The target was a bacterial DUF11 domain-containing protein, possibly a single domain of it.

Target sequence (residues unprefixed): MASGKLGTADLVATTLTTIYTVPALKVASYSISVCNRTNASIALRLAESVDATPGLSEYIEYDMSIPANGVLERTGRVLDAGKLIVAYASATGISININGYEE

Starting antibody Fv (heavy chain H:, light chain L:, each numbered sequentially): VH: DVQLQESGPSLVKPSQTLSLTCSVTGDSIFNGFWSWIRKFPGNRLEYMGYVDNDGDTEYNPSLKSRISITRDTSKNQYYLDLNSVTTEDTATYYCANIFFEYWGQGTLVTVSA VL: DIVLTQSPATLSVTPGNSVSLSCRASQSIERSLHWYQQKSHESPRLLIKYASELESGIPSRFRGRGRGTRFRLSINSVETEDFGMYFCQQNEDWLKTFGGGTKLEIK

Backbone model:
Amino acid sequence: MASGKLGTADLVATTLTTIYTVPALKVASYSISVCNRTNASIALRLAESVDATPGLSEYIEYDMSIPANGVLERTGRVLDAGKLIVAYASATGISININGYEE
Amino acid sequence: DVQLQESGPSLVKPSQTLSLTCSVTGDSIFNGFWSWIRKFPGNRLEYMGYVDNDGDTEYNPSLKSRISITRDTSKNQYYLDLNSVTTEDTATYYCANIFFEYWGQGTLVTVSA
Amino acid sequence: DIVLTQSPATLSVTPGNSVSLSCRASQSIERSLHWYQQKSHESPRLLIKYASELESGIPSRFRGRGRGTRFRLSINSVETEDFGMYFCQQNEDWLKTFGGGTKLEIK
């Protein structure tokens, strides 16, 4: 059972980025922490998806504002084996961290 | 299907305020960041700024004292006001979302006495 | 401001030949450089994102490359539908900027 830091990324603008993929034969329980390190708001898309190109129904945040120097926390998330957490930002400067455990 | 369309006057006199409307159909503007871009004669493009989901704005520093971008989510519209215009503000004005996935057709605004 | 300089300003080509367009940034933008096509009386159309990622529905004859401050867009075997303006655009920070454009025209 892995626990702790499951994934991390410094997002690059307009690039679909896989932050974390749940390992085979595992279920992950996790939180998503987002930090905007810039002095301007950034639009963010977050998905829990079956592959690296999420469908519209797989997004959990879509063009939401992460305020200047702001944060977003999503907790109580559970994903099954092979599923991905994917992000997409309007500008550089977003940190994403996934913390939790795999069982 | 998301569509954007600019509207407003095609001719504005110097020192007046240029006011444009972007009408959005096919999605709610509440769920996005919305931009204005302009294209000068000679094909130079300039990003003017955006309004975000919370109604907060960021403006190109070259326009900061003259520009205002606002929105009205009940009408699904957002707006550009550019104060104290000169002939150098003559351009085709476009609305677009922050990711440049959706653009209006553009509207030519001429600033002339 | 991050200044993008495109060259050449105009590029004349016979259909079937290949071309390459340049975009140079005034400071490193890593790979946060995107290429757009704009034909007369149309809005800009995204071709390449993140320096080299081909946008869905764009023909494979378009290819982008580069990192840091130097970027290129190549078009293999130019077709008549490819004539128009080409712009590079960066979003390394929130203030998006564009290159001055390259006009691709028939020779």

All structures and changes in binding were computed by a model that scored predicted interfaces, and none was measured.

## Design 1

H:D52→E/H:F99→L/L:E53→D was predicted to weaken binding greatly relative to the starting baseline. In CDR-H3, H:F99 had lain against A43, R45, D63, Y88, A89 and S90, whereas leucine reached only Y88 and S90. H:E52 preserved the CDR-H2 hydrogen bonds to S41 and S65, but neighbouring H:Y50 and H:N53 lost theirs. Position L:53 gave up only a marginal contact with T15. Both the missing ring and the disturbed CDR-H2 may have contributed.

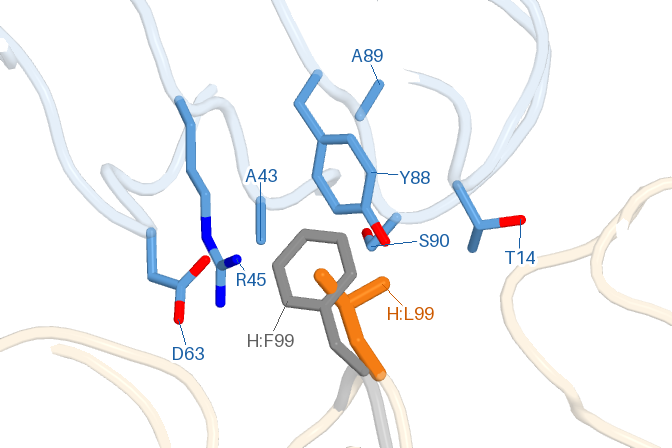
H:F99→L near R45, D63 and Y88, with the old side chain in gray, the new in orange and target residues in blue. Dashes in these pictures mark polar contacts in a single prediction; only those that persist from model to model count as bonds in the text.

## Design 2

H:F30→I/H:F99→Y/L:S32→N scored far below the baseline. Tyrosine hydrogen-bonded to D63 and touched T14 but left A43 and A89. L:N32 in CDR-L1 gained a hydrogen bond to T92, and H:30 stayed off the interface. The new bonds apparently did not offset the losses, which included the salt bridge from H:E101 to R45 and light-chain contacts with A13 and T15.

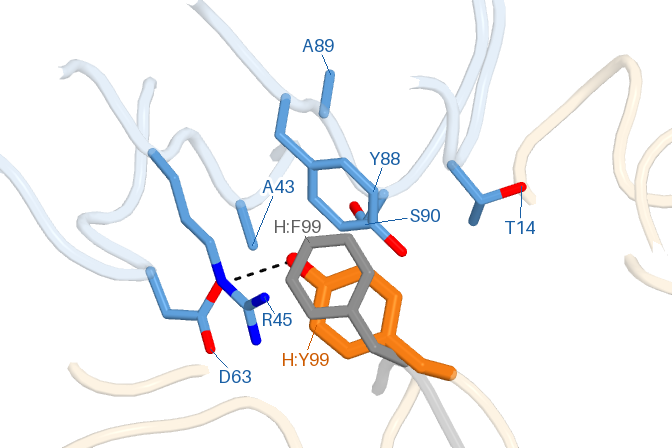
H:F99→Y among T14, A43, R45, D63 and Y88.

## Design 3

With H:F99→Y/L:K96→R, the modelled interaction became much weaker. Tyrosine again traded A43 and A89 for T14 and a bond to D63. In CDR-L3, arginine hydrogen-bonded to the backbone of S90, which lysine had only brushed. These contacts did not account for so large a decline.

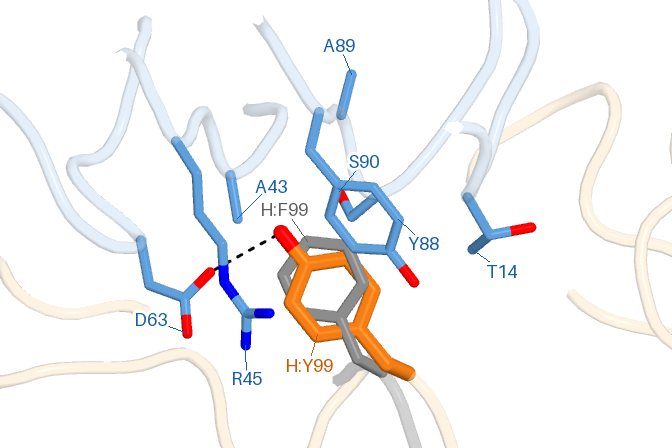
H:F99→Y beside R45, D63, Y88 and S90.

## Design 4

The predicted effect of H:N31→L/H:G32→S/H:F99→E/H:E101→Y was strongly negative. The model could not place the antibody reliably, so the new contacts were unknown. The changes replaced the ring beside D63 with a potentially repulsive carboxylate, removed the salt-bridge partner of R45 and enlarged CDR-H1 residues near Y62 and D63. Their effects could not be separated.

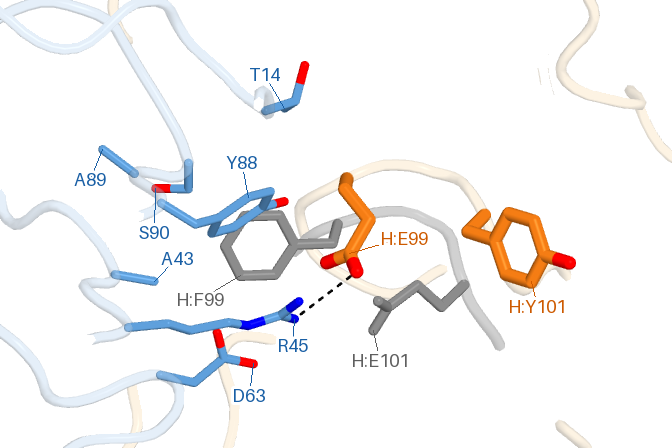
H:F99→E/H:E101→Y with target residues including R45, D63 and Y88.

## Design 5

H:D54→Y/L:E92→Y/L:K96→R was predicted to strengthen binding and became the baseline. H:Y54 rested against S65, which aspartate had only grazed. L:E92 had already bonded to T92, but L:Y92 engaged it through its main chain, including a backbone-to-backbone hydrogen bond. L:R96 again reached the S90 backbone, as suits a long hydrogen-bond donor.

H:G32 also gained a backbone bond to D63, while H:N53 lost its own. A firmer hold on the S90–T92 loop was a plausible source of the gain, though no change was isolated.

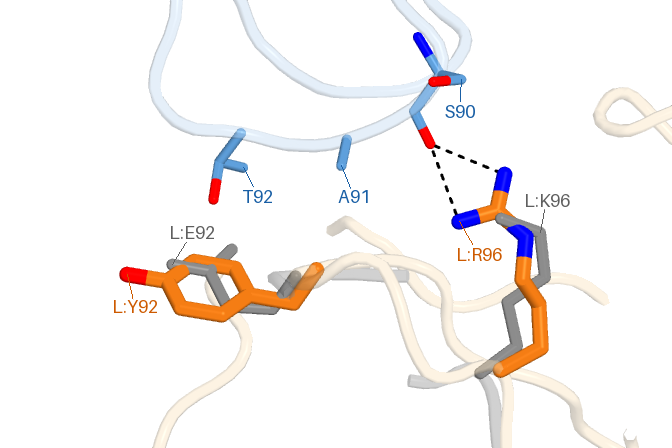
L:E92→Y/L:K96→R against S90, A91 and T92.

## Design 6

H:G32→L/H:F33→L/H:E58→D/H:F99→A was far inferior by the score, and no dependable binding geometry emerged. In the baseline, H:F33 in CDR-H1 had covered S41, I42, A43 and S65, H:G32 had bonded to D63, and H:E58 had touched A40. Removing the rings at H:33 and H:99 together probably stripped away much of the close-fitting surface.

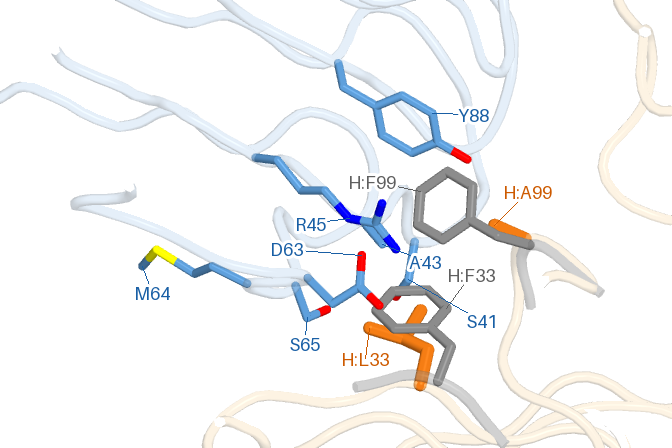
H:F33→L/H:F99→A with target residues including S41, A43, R45, S65 and Y88.

## Design 7

H:F99→Y/L:Y50→R scored above the baseline and replaced it. In CDR-L2, L:Y50 had simply leaned on V12 and T15, whereas arginine hydrogen-bonded to T15 and the A13 backbone, suiting a loop rich in oxygen acceptors. H:Y99 bonded to D63, while the H:G32 bond and the H:E101 salt bridge disappeared.

The same tyrosine had appeared in the much weaker designs 2 and 3. Either its value depended on its surroundings, or L:R50 outweighed its cost.

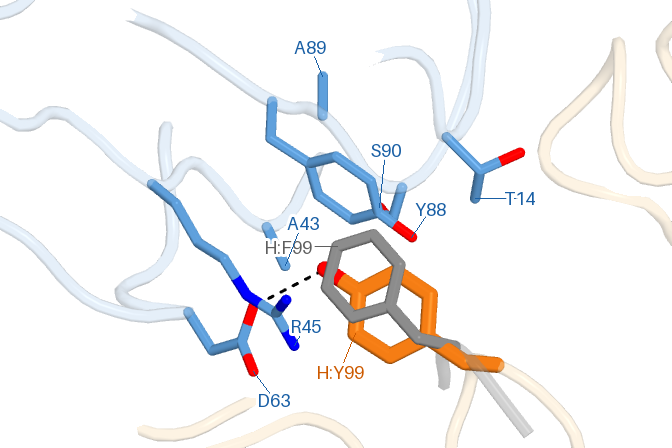
H:F99→Y with T14, R45, D63, Y88 and S90.

## Design 8

The modelled interaction weakened sharply with H:N53→W/L:N91→H/L:D93→W. In CDR-L3, L:H91 touched T14 without the hydrogen bond that asparagine had made, and L:W93 remained peripheral to A91. H:W53 lay against M64 and S65 but lacked the bond to the S65 backbone. The antibody shifted on the target and L:R50 lost its bond to A13, suggesting that the larger side chains fitted poorly.

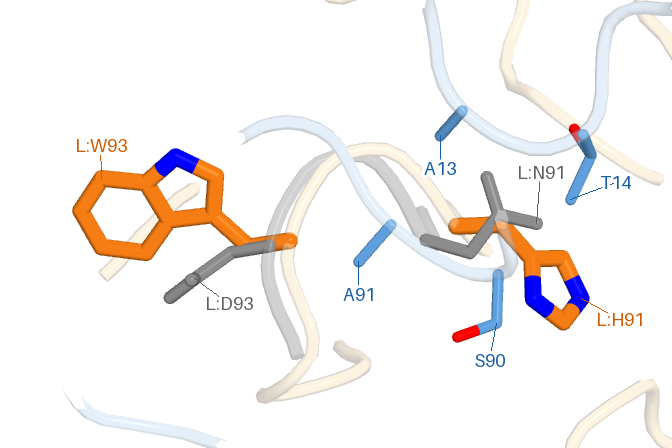
L:N91→H/L:D93→W near A13, T14, S90 and A91.

## Design 9

H:D56→T/H:E58→Q/L:R50→Q/L:R96→L scored about level with the baseline, which was retained. L:Q50 hydrogen-bonded to T14 and T15 in place of A13 and T15, so a neutral polar residue could also engage this loop. H:Q58 added a bond to the N39 backbone, and H:T56 skimmed S41. However, L:L96 could not bond to S90, and H:I98 also lost contact there. Gains and losses may have cancelled.

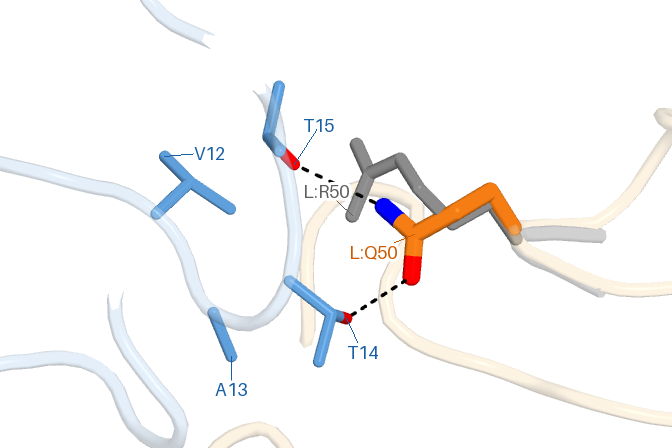
L:R50→Q alongside V12, A13, T14 and T15.

## Design 10

H:F33→L/H:Y50→R was predicted to weaken binding severely, and the complex could not be modelled with confidence. Both original rings had met the target at S41, with H:F33 spreading onto I42, A43 and S65 and H:Y50 bonding to the S41 backbone. A smaller aliphatic residue and a flexible cation were presumably poor substitutes on this uncharged patch.

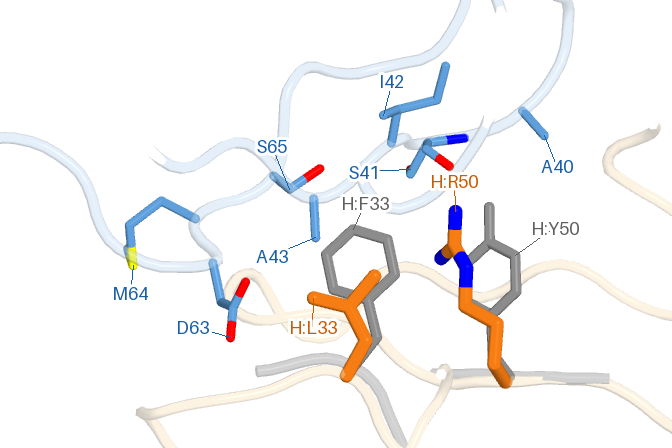
H:F33→L/H:Y50→R laid onto the baseline pose near S41, I42, A43 and S65.

## Design 11

H:Y99→H/L:R96→Q was inferior by the score. Histidine kept the bond to D63 and the contacts with Y88 and S90 but no longer reached T14 or R45, and glutamine lost the bond to S90. The H:G32 bond and H:E101 salt bridge returned, and L:H34 met T14, evidently without making up the difference. The D63 bond thus seemed an incomplete substitute for a larger ring, although the loss at L:96 confounded the comparison.

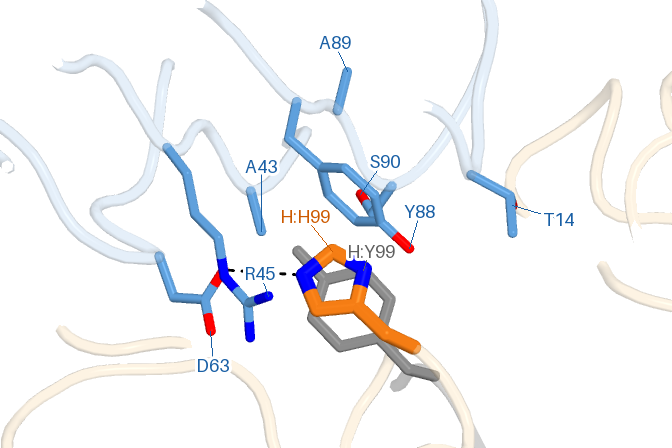
H:Y99→H among T14, R45, D63, Y88 and S90.

## Design 12

The predicted effect of H:F30→I/H:N53→T/H:Y54→A/L:D93→S was positive, and all of these changes entered the baseline. H:T53 bonded to the backbone of D63, where asparagine had bonded to that of S65. H:A54 surrendered the tyrosine's contacts with M64 and S65, while H:I30 stayed away from the target and L:S93 only skirted A91. Smaller CDR-H2 residues may have seated better against this strand, but the contacts did not fully explain the gain.

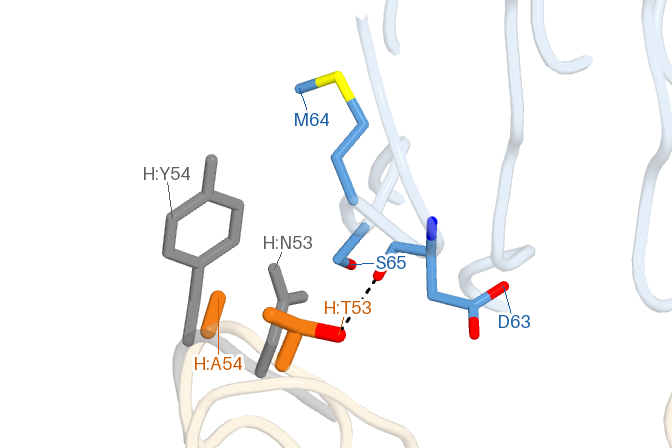
H:N53→T/H:Y54→A beside D63, M64 and S65.

## Design 13

Under H:D56→E/H:Y99→F/L:E30→D/L:R50→Y, the modelled interaction grew weaker. H:F99 recovered A43 and A89, and the H:E101 salt bridge re-formed, but both H:99 and H:T53 lost their bonds to D63. L:Y50 touched V12 and T15 without arginine's hydrogen bond, the shorter L:D30 drew back from V12, and H:E56 made no lasting contact. The result agreed with design 7 in favouring H:Y99 with L:R50, without separating their contributions.

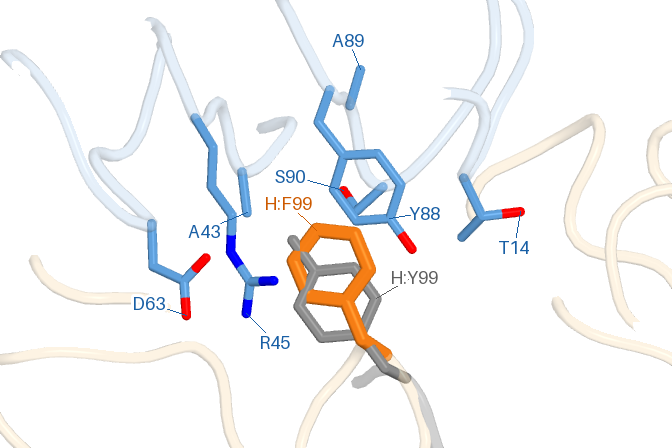
H:Y99→F near A43, R45, D63, Y88 and A89.

## Design 14

H:F33→L/L:S32→T/L:N91→S/L:Y92→T scored far below the baseline and yielded no trustworthy complex. It altered residues that had bonded to T14 and T92, along with L:S32 at the fringe of V12 and A13. As in designs 6 and 10, leucine at H:33 coincided with an unresolved binding mode, which implicated the lost ring, although it was never changed alone.

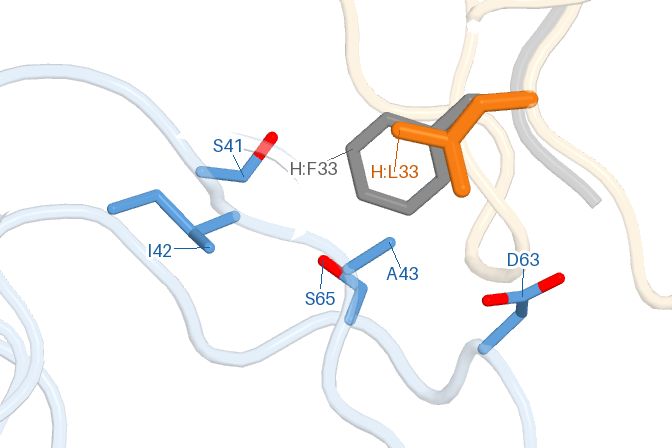
H:F33→L laid onto the baseline pose near S41, I42, A43 and S65.

## Design 15

H:Y50→F/L:Y92→H/L:R96→A was predicted to weaken binding. Without its hydroxyl, H:F50 lost the hydrogen bonds to S41, and L:A96 could not reach S90. L:H92 preserved the backbone pairing with T92 and still lay against it, so the other changes were the likelier causes.

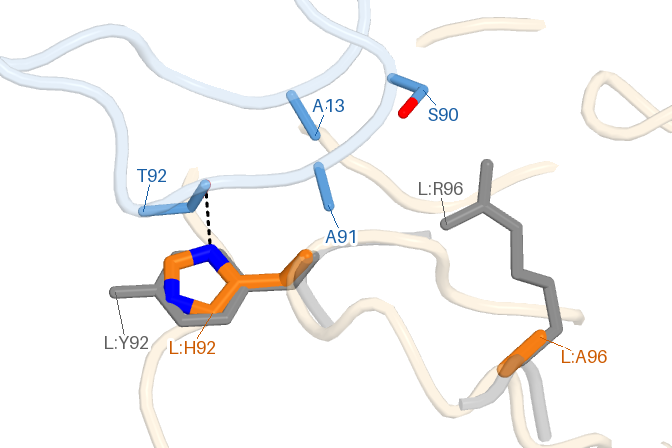
L:Y92→H/L:R96→A near A13, S90, A91 and T92.

## The resulting antibody and its target

Design 12 was the best overall, scoring far above the start with a confidently predicted interface. It carried H:F30→I/H:N53→T/H:D54→A/H:F99→Y/L:Y50→R/L:E92→Y/L:D93→S/L:K96→R.

Final sequence: VH: DVQLQESGPSLVKPSQTLSLTCSVTGDSIINGFWSWIRKFPGNRLEYMGYVDTAGDTEYNPSLKSRISITRDTSKNQYYLDLNSVTTEDTATYYCANIYFEYWGQGTLVTVSA VL: DIVLTQSPATLSVTPGNSVSLSCRASQSIERSLHWYQQKSHESPRLLIKRASELESGIPSRFRGRGRGTRFRLSINSVETEDFGMYFCQQNYSWLRTFGGGTKLEIK

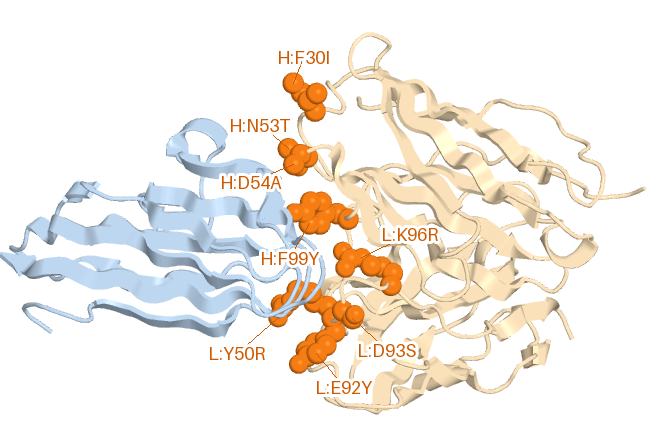
The final complex, with the target in pale blue, the antibody in pale orange and side chains differing from the start as orange spheres.

Although changes were always tested in groups, the predictions favoured large aromatic residues over the target's strands: phenylalanine at H:33 against S41–A43 and S65, and tyrosine at H:99 against R45, D63, Y88 and S90. The latter was favoured only in designs that also had a polar residue at L:50 and the changed CDR-L3.

Around these rings, the preferred side chains formed hydrogen bonds. H:Y50 and H:D52 held S41, with H:D52 also reaching S65, and compact H:T53 met the D63 backbone. On the light chain, L:N91 bonded to T14, arginine or possibly glutamine at L:50 to T15, and L:R96 to the S90 backbone, while L:Y92 paired with T92 through its main chain.

The predictions disfavoured smaller or acidic residues at H:99, leucine at H:33, loss of the H:Y50 hydroxyl and added bulk across H:53, L:91 and L:93. Shortening L:96 never accompanied a gain. The salt bridge to R45 and a large residue at H:54 both appeared dispensable.